Biochemist: Which surface of mycothiol acetyltransferase from Microbacterium does this 74-residue minibinder cover? These are the two chains, each numbered from its first residue.

Target sequence: MIIRHAHPDDLPGINAVHEACGRSPWDSRVLDEDPDHCVVVAVVDDTIVGAGKTHHQMDAVAPAPAGYYLGGVSVHPDHRRRGIGHALTRARIDWIWQRSDTVLYFTDDHNVASQRMHAGFGFEEIARAPALLDARADGEYLVLFRAQHPKG

Starting binder sequence: MKRFRVIDSDGDEWLVTSERGDATMRIIDDELILYNADGNWLAAIEVRNAPSEKVYRIRDPRSGTIYDVVKRRL

Here is the predicted structure of the unmutated complex.
């Protein structure tokens, strides 16, 4: 397995993973060159089996601060429980550390698996809301988390 | 042409070659992690059960520098 930066030619493979996860496809512009945007893929036997990206929020929209957010992570169902989600998250956090002392993410309050995985990176809850940025909760709340760079 | 190497926990050699770019490699939690000269993350490769002689071609998204990473049995 290799985790690497995405290339524009990866889009069909990425969207095959999203479809297998029941998620909407990405637009090709997600893979455009952008110094404030990171997209990574997990590859097993030349097949894309996972993808994740970041989001740079320029302005605070209370309670969500401005800063770098982890976006969604998709891992193909047949490749789960191999630490692929953790590896994709580490790669994006390492990328963010070059640009910021904080990393942000949010998820539904009932998504215990995501919250448990991210807790290993030092994420702590800082807010709850029925909506954050452009997202709305599936359940009652989205929970907003922040991790700090361990030492600068 | 630049060449860098590291030995994994199984004693196998990992070779990185690049036409002009410097690199750093680390092995953390059974992954070989590749960084460019500025310390930016480029890739992570699972070292256990990795096939020998497979070439992983890694592009630095900022500079366009290409790194070839291969596992070699010594």
């Amino acid at each position: 397995m290799i985790i690497r930066h995405a290339h524009p030619d990866d889009l069909p493979g990425i969207n095959a993973v999203h479809e297998a996860c029941g998620r909407s496809p990405w637009d090709s512009r997600v893979l455009d060159e952008d110094p404030d945007h990171c997209v990574v893929v997990a590859v097993v036997d030349d097949t894309i089996v996972g993808a994740g990206k970041t989001h740079h929020q320029m302005d605070a929209v209370a309670p969500a601060p401005a800063g770098y957010y982890l976006g969604g992570v998709s891992v193909h169902p047949d490749h789960r429980r191999r630490g692929i989600g953790h590896a994709l998250t580490r790669a994006r956090i390492d990328w963010i550390w070059q640009r910021s002392d904080t990393v942000l993410y949010f998820t539904d309050d009932h998504n215990v698996a995501s919250q448990r995985m991210h807790a290993g990176f030092g994420f702590e809850e800082i807010a709850r809301a029925p909506a954050l940025l452009d997202a709305r909760a599936d359940g009652e709340y989205l929970v907003l988390f922040r991790a700090q760079h361990p030492k600068g | 042409m630049k060449r860098f190497r590291v030995i994994d926990s199984d004693g196998d050699e990992w070779l990185v070659t690049s036409e002009r770019g410097d690199a750093t490699m680390r092995i953390i939690d059974d992954e070989l992690i590749l960084y460019n000269a500025d310390g930016n993350w480029l890739a992570a490769i699972e070292v256990r059960n990795a096939p020998s002689e497979k070439v992983y071609r890694i592009r630095d998204p900022r500079s366009g520098t290409i790194y070839d990473v291969v596992k070699r049995r010594l």

Structural biologist: It covers the target's N-terminal strand, Met1 to His5, and a nearby helix carrying Ala87, Arg90, Ala91 and Asp94. Binder Trp41, in a loop, sits between them, touching Ile3, Arg4, His5, Val40, Ala91 and Asp94. Binder strand 5 pairs with the target strand through the backbones of Ala44 and Glu46, while the side chains of Ala43, Ile45, Tyr56 and Ile58 rest on target Ile2. Around the edge, binder Asp29 and Glu31 form salt bridges with Arg90, and Lys54 forms one with Asp46. Nothing here has been measured: the structures and the binding outcomes are all computational predictions.

Biochemist: Take L42Y first, on strand 5 right after Trp41. What does an aromatic ring with a hydroxyl do there?

Structural biologist: The predicted effect is strongly negative, so the working design stays as it is. Leu42 only grazes target Arg4 and His5. With Tyr42 the model no longer places the binder with confidence, so there are no new contacts to read. Tyr is larger and more polar than Leu, and perhaps this spot tolerates neither change.

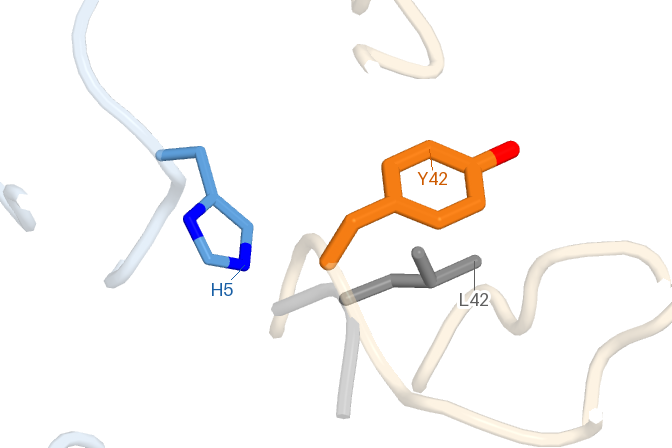
L42Y in close-up, with the old side chain in gray, the new one in orange and target His5 in blue. Dashes in these pictures mark polar contacts in a single prediction; some don't hold up in repeat predictions, and the text doesn't count them.

Biochemist: Next is a four-part mutant, G39L/L42E/I45V/I58V. It alters the loop before Trp41, two places on strand 5 and one on strand 6.

Structural biologist: It is computed to be highly unfavorable, and the working design is unchanged. Before the swaps, Gly39 lies lightly against target Gln98, Leu42 brushes Arg4 and His5, and Ile45 and Ile58 both cover Ile2. The mutant's placement is too uncertain to interpret. Trimming two Ile side chains that cover an apolar residue could plausibly hurt, but the four swaps can't be separated.

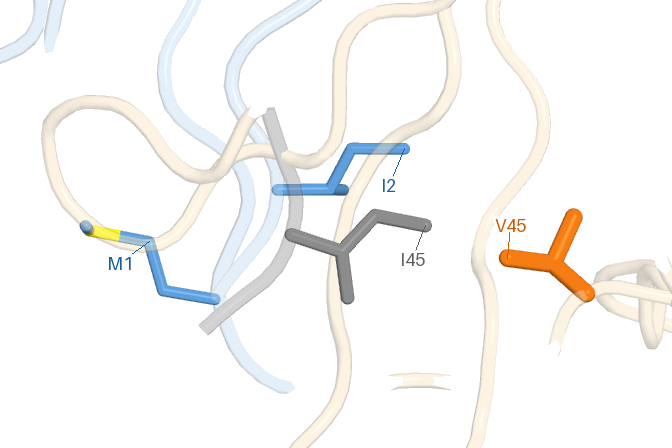
I45V, laid onto the earlier design's pose, beside target Met1 and Ile2.

Biochemist: What about E31D/G39Q/N40H/Y56W? Position 31 is on strand 4, 39 and 40 are in the loop, and 56 is on strand 6.

Structural biologist: Predicted affinity is lower, so none of the four is kept. Glu31 has a salt bridge with target Arg90, whereas Asp31 holds no steady contact. Asp has the same charge but a shorter side chain, which may be why. The other positions keep their neighbors: residue 39 gains a backbone hydrogen bond to Gln98, His40 still touches Gln98 lightly, and Trp56 covers Ile2 as Tyr56 does. The lost salt bridge is the clearest change, though not a proven cause.

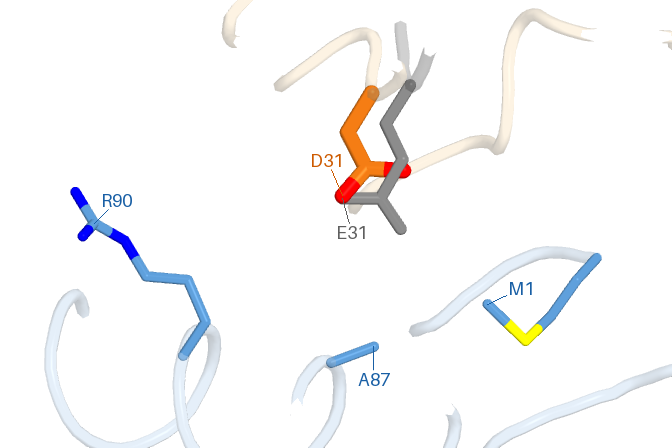
E31D in close-up, with target Met1, Ala87 and Arg90.

Biochemist: A43N is a single swap on strand 5, from a small apolar side chain to a polar amide. How does it fare?

Structural biologist: This mutant is expected to be a much weaker binder, and Ala43 remains. Ala43 sits against target Ile2. The model finds no reliable placement for the Asn43 version, so its contacts are unknown. A polar amide is a poor match for an apolar Ile, which is a likely reason.

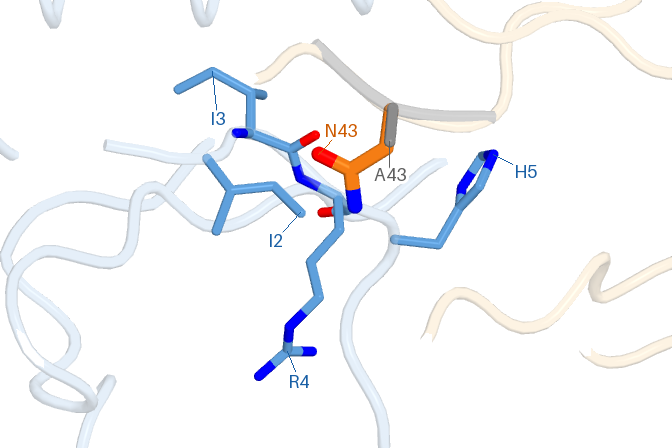
A43N, laid onto the earlier design's pose, near target Ile2, Ile3, Arg4 and His5.

Biochemist: Then L42Q/A43W/A44I/R62Q, which changes three neighbors on strand 5 and a charged loop residue.

Structural biologist: It is far inferior by the score, and the working design carries on without it. In that design, Leu42 grazes Arg4 and His5, Ala43 covers Ile2, and Ala44 pairs through its backbone with Ile3. Arg62 sits near target Arg99, a like charge that Gln62 would remove. Again the mutant has no trustworthy placement. Two Ala residues become much bulkier at once, so crowding is possible, but no single swap can be blamed.

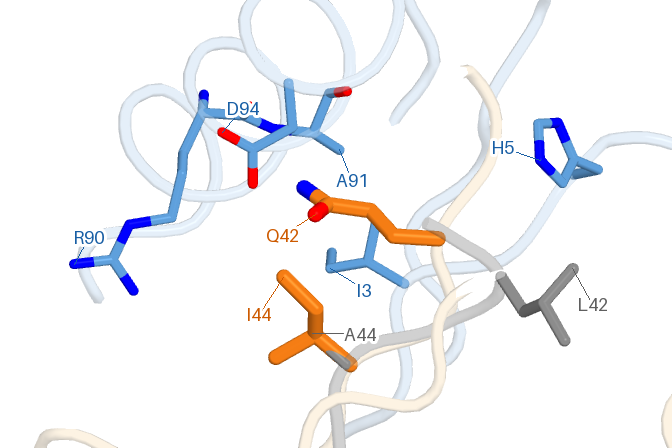
L42Q and A44I, laid onto the earlier design's pose, with target Ile3, His5, Arg90, Ala91 and Asp94.

Biochemist: E31F returns to strand 4 and trades a negative charge for an aromatic ring. Does that work beside an Arg?

Structural biologist: The predicted effect is positive, and E31F joins the working design. Glu31 gives up its salt bridge with target Arg90, and Phe31 instead covers Met1 and Ala87. Since this is a single swap, the gain belongs to it. A broad apolar ring probably suits those two apolar neighbors, and binder Asp29 still pairs with Arg90.

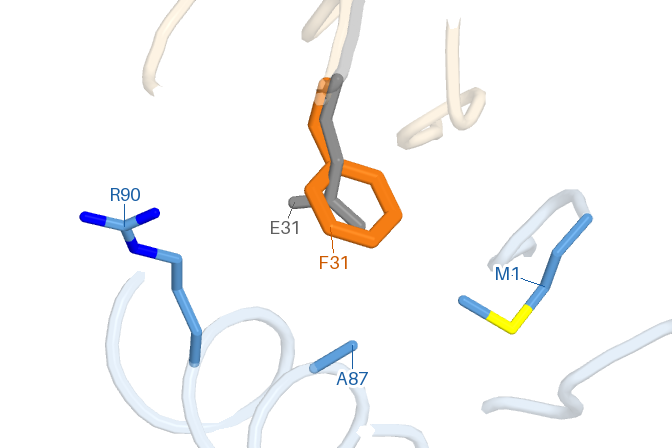
E31F in close-up, with target Met1, Ala87 and Arg90.

Biochemist: With Phe31 in place, consider L42K/I45V, both on strand 5.

Structural biologist: The pair is predicted to bind less well, so Leu42 and Ile45 stay. The direct contacts look much the same: Lys42 grazes Arg4 and His5 as Leu42 does, and Val45 still covers Ile2. Elsewhere, Ala43 loses its contact with Arg4 and Lys54 its salt bridge with Asp46, while Glu46 gains one with Arg82. Lys42 does bring a positive charge near Arg4, which may count against it, but the pair leaves the cause open.

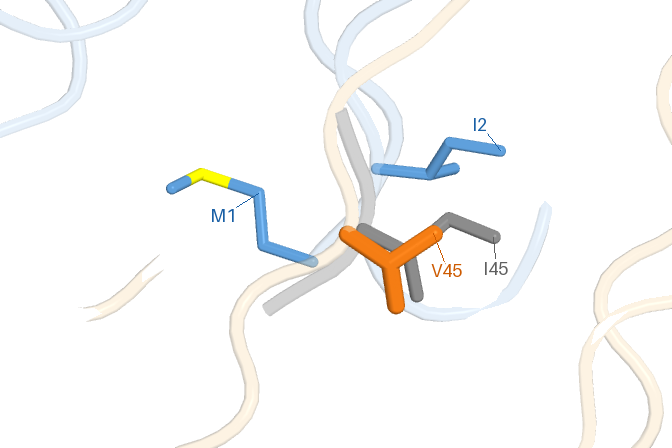
I45V in close-up, with target Met1 and Ile2.

Biochemist: A43M/I45M/K54Y/P61G puts two flexible Met side chains on strand 5 and changes two loop residues. What happens?

Structural biologist: Predicted affinity is much lower, and all four swaps are dropped. Met43 reaches both Ile2 and Arg4, where Ala43 touches only Arg4, and Met45 stays on Ile2. At the edge, though, Tyr54 replaces the Lys54 salt bridge to Asp46 with a faint touch on Ile2, Gly61 loses Pro61's contact with His5, and Ile58 comes away from Ile2. Tyr cannot replace the positive charge of Lys, so that loss makes sense, but its share of the result is unknown.

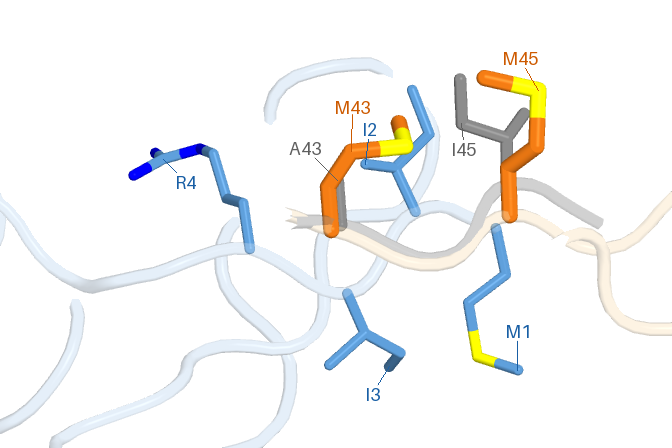
A43M and I45M in close-up, with target Met1, Ile2, Ile3 and Arg4.

Biochemist: Now E46L/P61T, one swap on strand 5 and one in the loop.

Structural biologist: The score barely moves, and the working design keeps Glu46 and Pro61. Leu46 preserves both the backbone pairing and the side-chain contact with target Met1. Thr61 leaves His5 for a slight touch on Glu33, and the contacts of Ala43 with Arg4 and Lys54 with Asp46 disappear. An apolar Leu suits Met1, which may offset those losses.

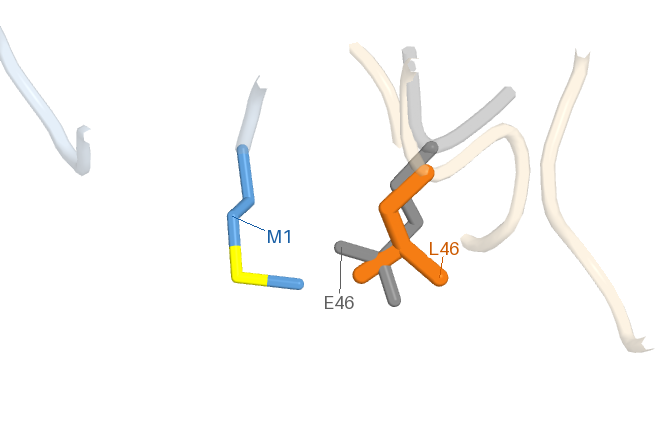
E46L in close-up, with target Met1.

Biochemist: I28E/Y35F adds a negative charge on strand 3 and removes a hydroxyl on strand 4. Better or worse?

Structural biologist: It is superior by the score, so both swaps are carried forward. Ile28 only skims target Arg90, while Glu28 forms a salt bridge with it. Tyr35 has a faint contact with Asp94 that Phe35 does not keep. Opposite charges make Glu28 the likelier source of the gain, but the two swaps are not tested apart.

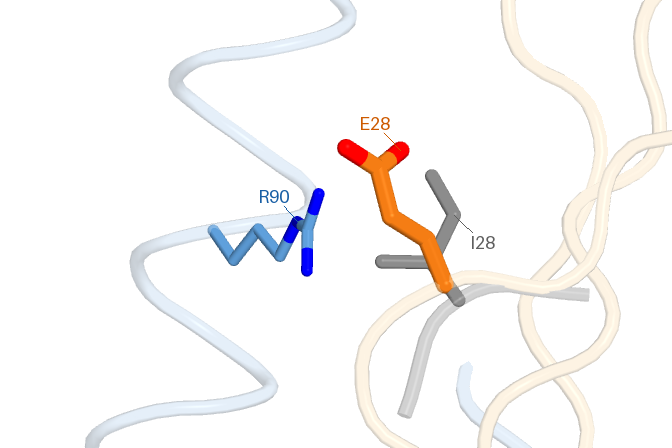
I28E in close-up, with target Arg90.

Biochemist: Building on that, F31S/G39A/I45V/K54R changes strand 4, strand 5 and two loops.

Structural biologist: This one is expected to be a far weaker binder, and it is set aside. Phe31 covers Met1 and Ala87, but Ser31 holds nothing steadily. The others change less: Ala39 keeps the backbone hydrogen bond to Gln98, Val45 stays on Ile2, and Arg54 pairs with Asp45 instead of Asp46. Arg62 also moves out of range of Arg99. Ser is too small and polar to replace the Phe ring, a plausible main loss within a mixed set.

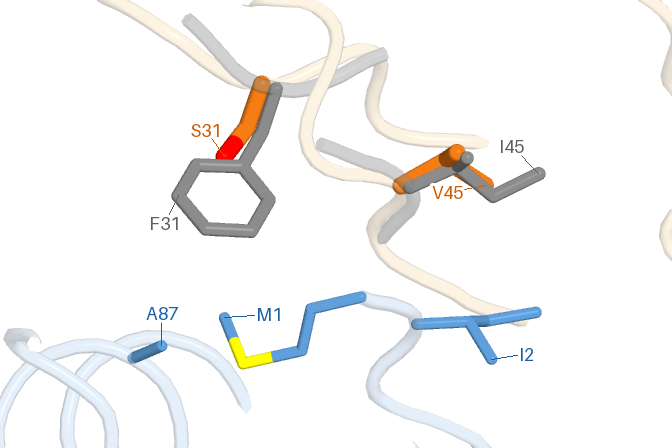
F31S and I45V in close-up, with target Met1, Ile2 and Ala87.

Biochemist: A44V is a single swap on strand 5 that adds just two carbons. Is that tolerated?

Structural biologist: It is computed to be strongly unfavorable, so Ala44 stays. Locally that looks odd, because Val44 keeps the backbone hydrogen bond with Ile3 and also covers its side chain. The losses lie elsewhere: Asp29 lets go of Arg90, Phe31 leaves Ala87, and Asn40 drops a hydrogen bond to Arg99. Only a salt bridge from Arg59 to Glu33 is gained. The added bulk may shift the binder slightly, though the contacts alone can't prove it.

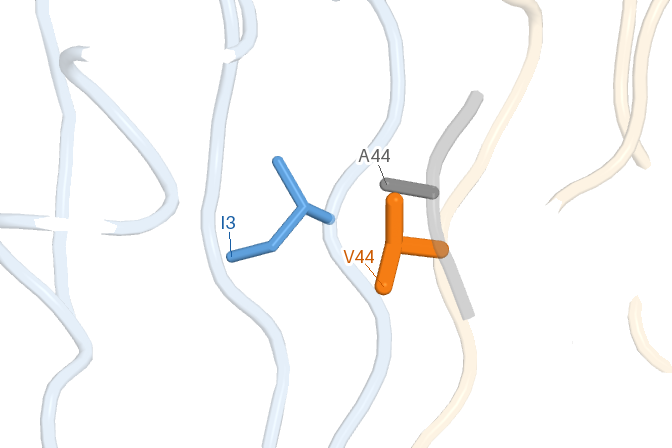
A44V in close-up, with target Ile3.

Biochemist: N49T/A50I/S52Y/T65I changes three residues in the loop after strand 5 and one on strand 7. How does it do?

Structural biologist: Predicted affinity is higher, and all four enter the working design. None of the original residues has a steady target contact. Now the Thr49 side chain hydrogen-bonds to the backbone of Met1, and Ile50 covers Ile2. The Glu46 side chain also gains a hydrogen bond to Met1's backbone. Tyr52 and Ile65 touch nothing on the target. An apolar Ile beside Ile2 is a sensible match, but the credit belongs to the group.

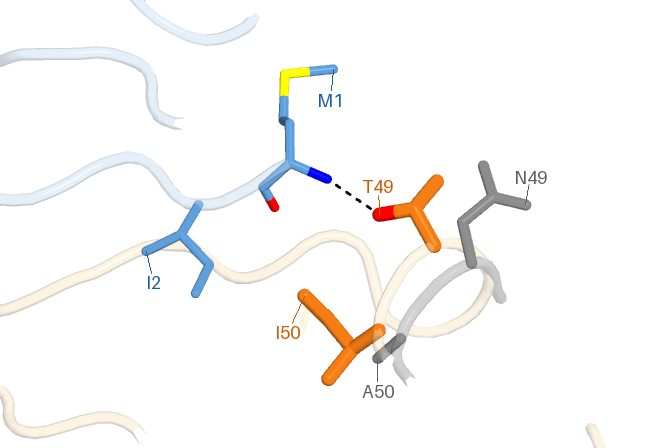
N49T and A50I in close-up, with target Met1 and Ile2.

Biochemist: W41F/E46D/I50A/D68S touches the central Trp, strand 5, the newly changed loop and strand 7.

Structural biologist: The predicted effect is negative, and the working design is left alone. Phe41 keeps Ile3, His5, Ala91, Asp94 and the backbone hydrogen bond to His5, and it adds Trp95, but it loses Arg4 and Val40. Asp46 keeps its backbone pairing but not the side-chain hydrogen bond to Met1, and Ala50 no longer reaches Ile2. Position 68 has no steady contact either way. Arg26 and Phe35 pick up Asp94, evidently without making up the difference. Smaller side chains at 41, 46 and 50 may each cost something.

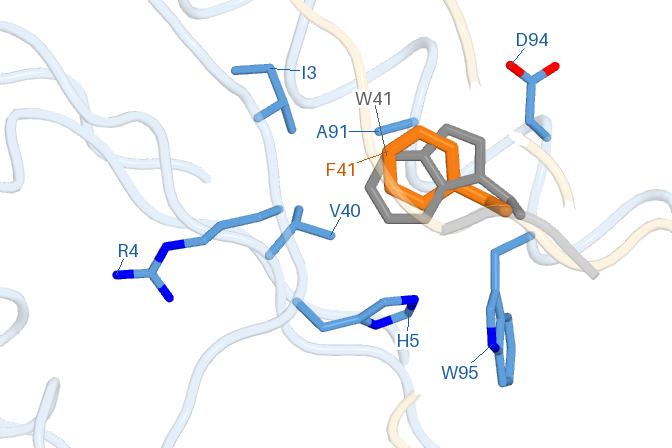
W41F in close-up, with target Ile3, Arg4, His5, Val40, Ala91, Asp94 and Trp95.

Biochemist: And M25L, a lone swap on strand 3 between two apolar side chains?

Structural biologist: It makes essentially no difference to the prediction, and Met25 is retained. Neither residue has a steady contact with the target, and the two are similar in size and polarity, so a flat result is unsurprising.

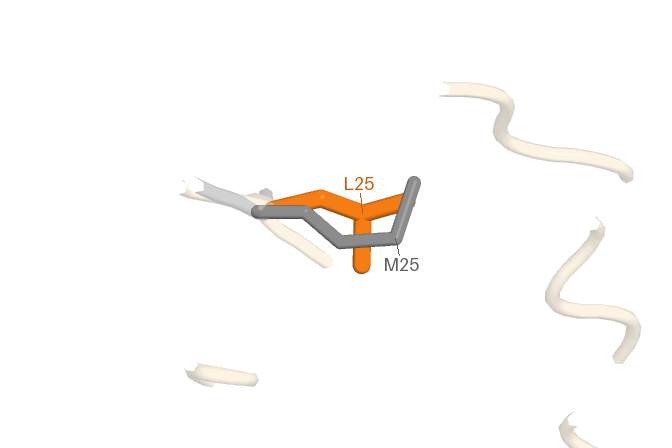
M25L in close-up, with no target residue near enough to be drawn.

Biochemist: F31R/I50V puts a positive charge on strand 4 and shortens the loop Ile. What is the verdict?

Structural biologist: It is far inferior by the score, so Phe31 and Ile50 remain. Arg31 gives up Met1 and Ala87 to lie against Arg90, where like charges should repel. Val50 only skims Met1 and Ile2. Trp41 loses Asp94, and Glu46 loses its side-chain hydrogen bond to Met1. Trp41's new backbone hydrogen bond to Gln98 and the contacts of Ala43 and Ile58 with Arg4 don't compensate. The charge clash is the likeliest culprit, though Val50 may contribute.

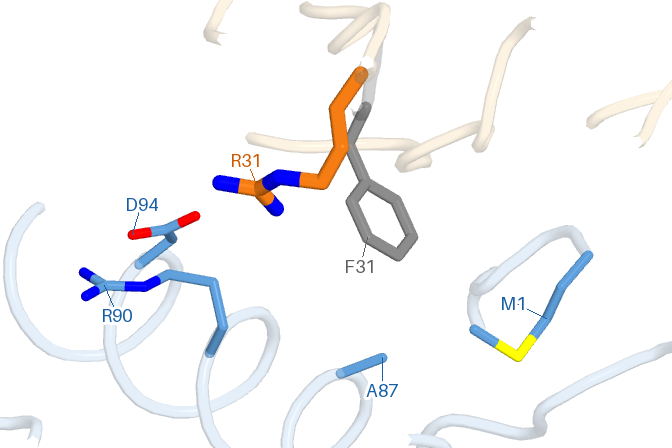
F31R in close-up, with target Met1, Ala87, Arg90 and Asp94.

Biochemist: So which design stands as the overall best?

Structural biologist: The one carrying I28E, E31F, Y35F, N49T, A50I, S52Y and T65I. It is predicted to bind far more strongly than the starting design, and its interface is modelled with confidence.

Final binder sequence: MKRFRVIDSDGDEWLVTSERGDATMRIEDDFLILFNADGNWLAAIEVRTIPYEKVYRIRDPRSGIIYDVVKRRL

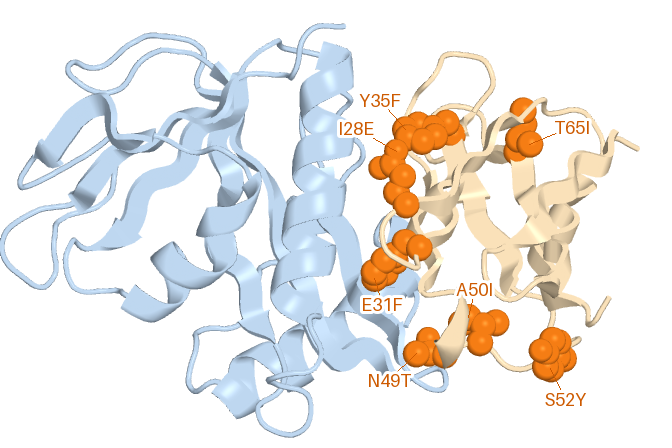
The whole final complex, with the target in pale blue, the binder in pale orange and the side chains that differ from the start as orange spheres.

Biochemist: What does this target want from a binder, then?

Structural biologist: The predictions favor a strand that pairs with Ile3 and Met1 through positions 44 and 46, with small residues facing the target. Ala44 should stay small, since Val alone is costly. Ala43 should stay small and apolar: Asn alone is costly, and the mutants with Trp or Met also do badly. Leu42 is best kept, as Tyr fails alone and the polar versions fail in company.

Position 31 wants a broad apolar side chain over Met1 and Ala87. Phe is the clear gain, while Asp, Ser and Arg all appear in losing mutants, and a positive charge facing Arg90 looks especially unwise. Arg90 instead favors acids, with Asp29 and probably Glu28 serving it.

Other lessons are looser because the swaps came together. Ile at 45 and 50 seems to suit Ile2, Thr49 may help hold Met1, and Trp41 looks worth keeping at the center. Position 46 tolerates Leu in one neutral pair. The Lys54 salt bridge with Asp46 looks useful but not decisive, since that same neutral pair lacks it. Far from the interface, as at Met25, a similar side chain changes little.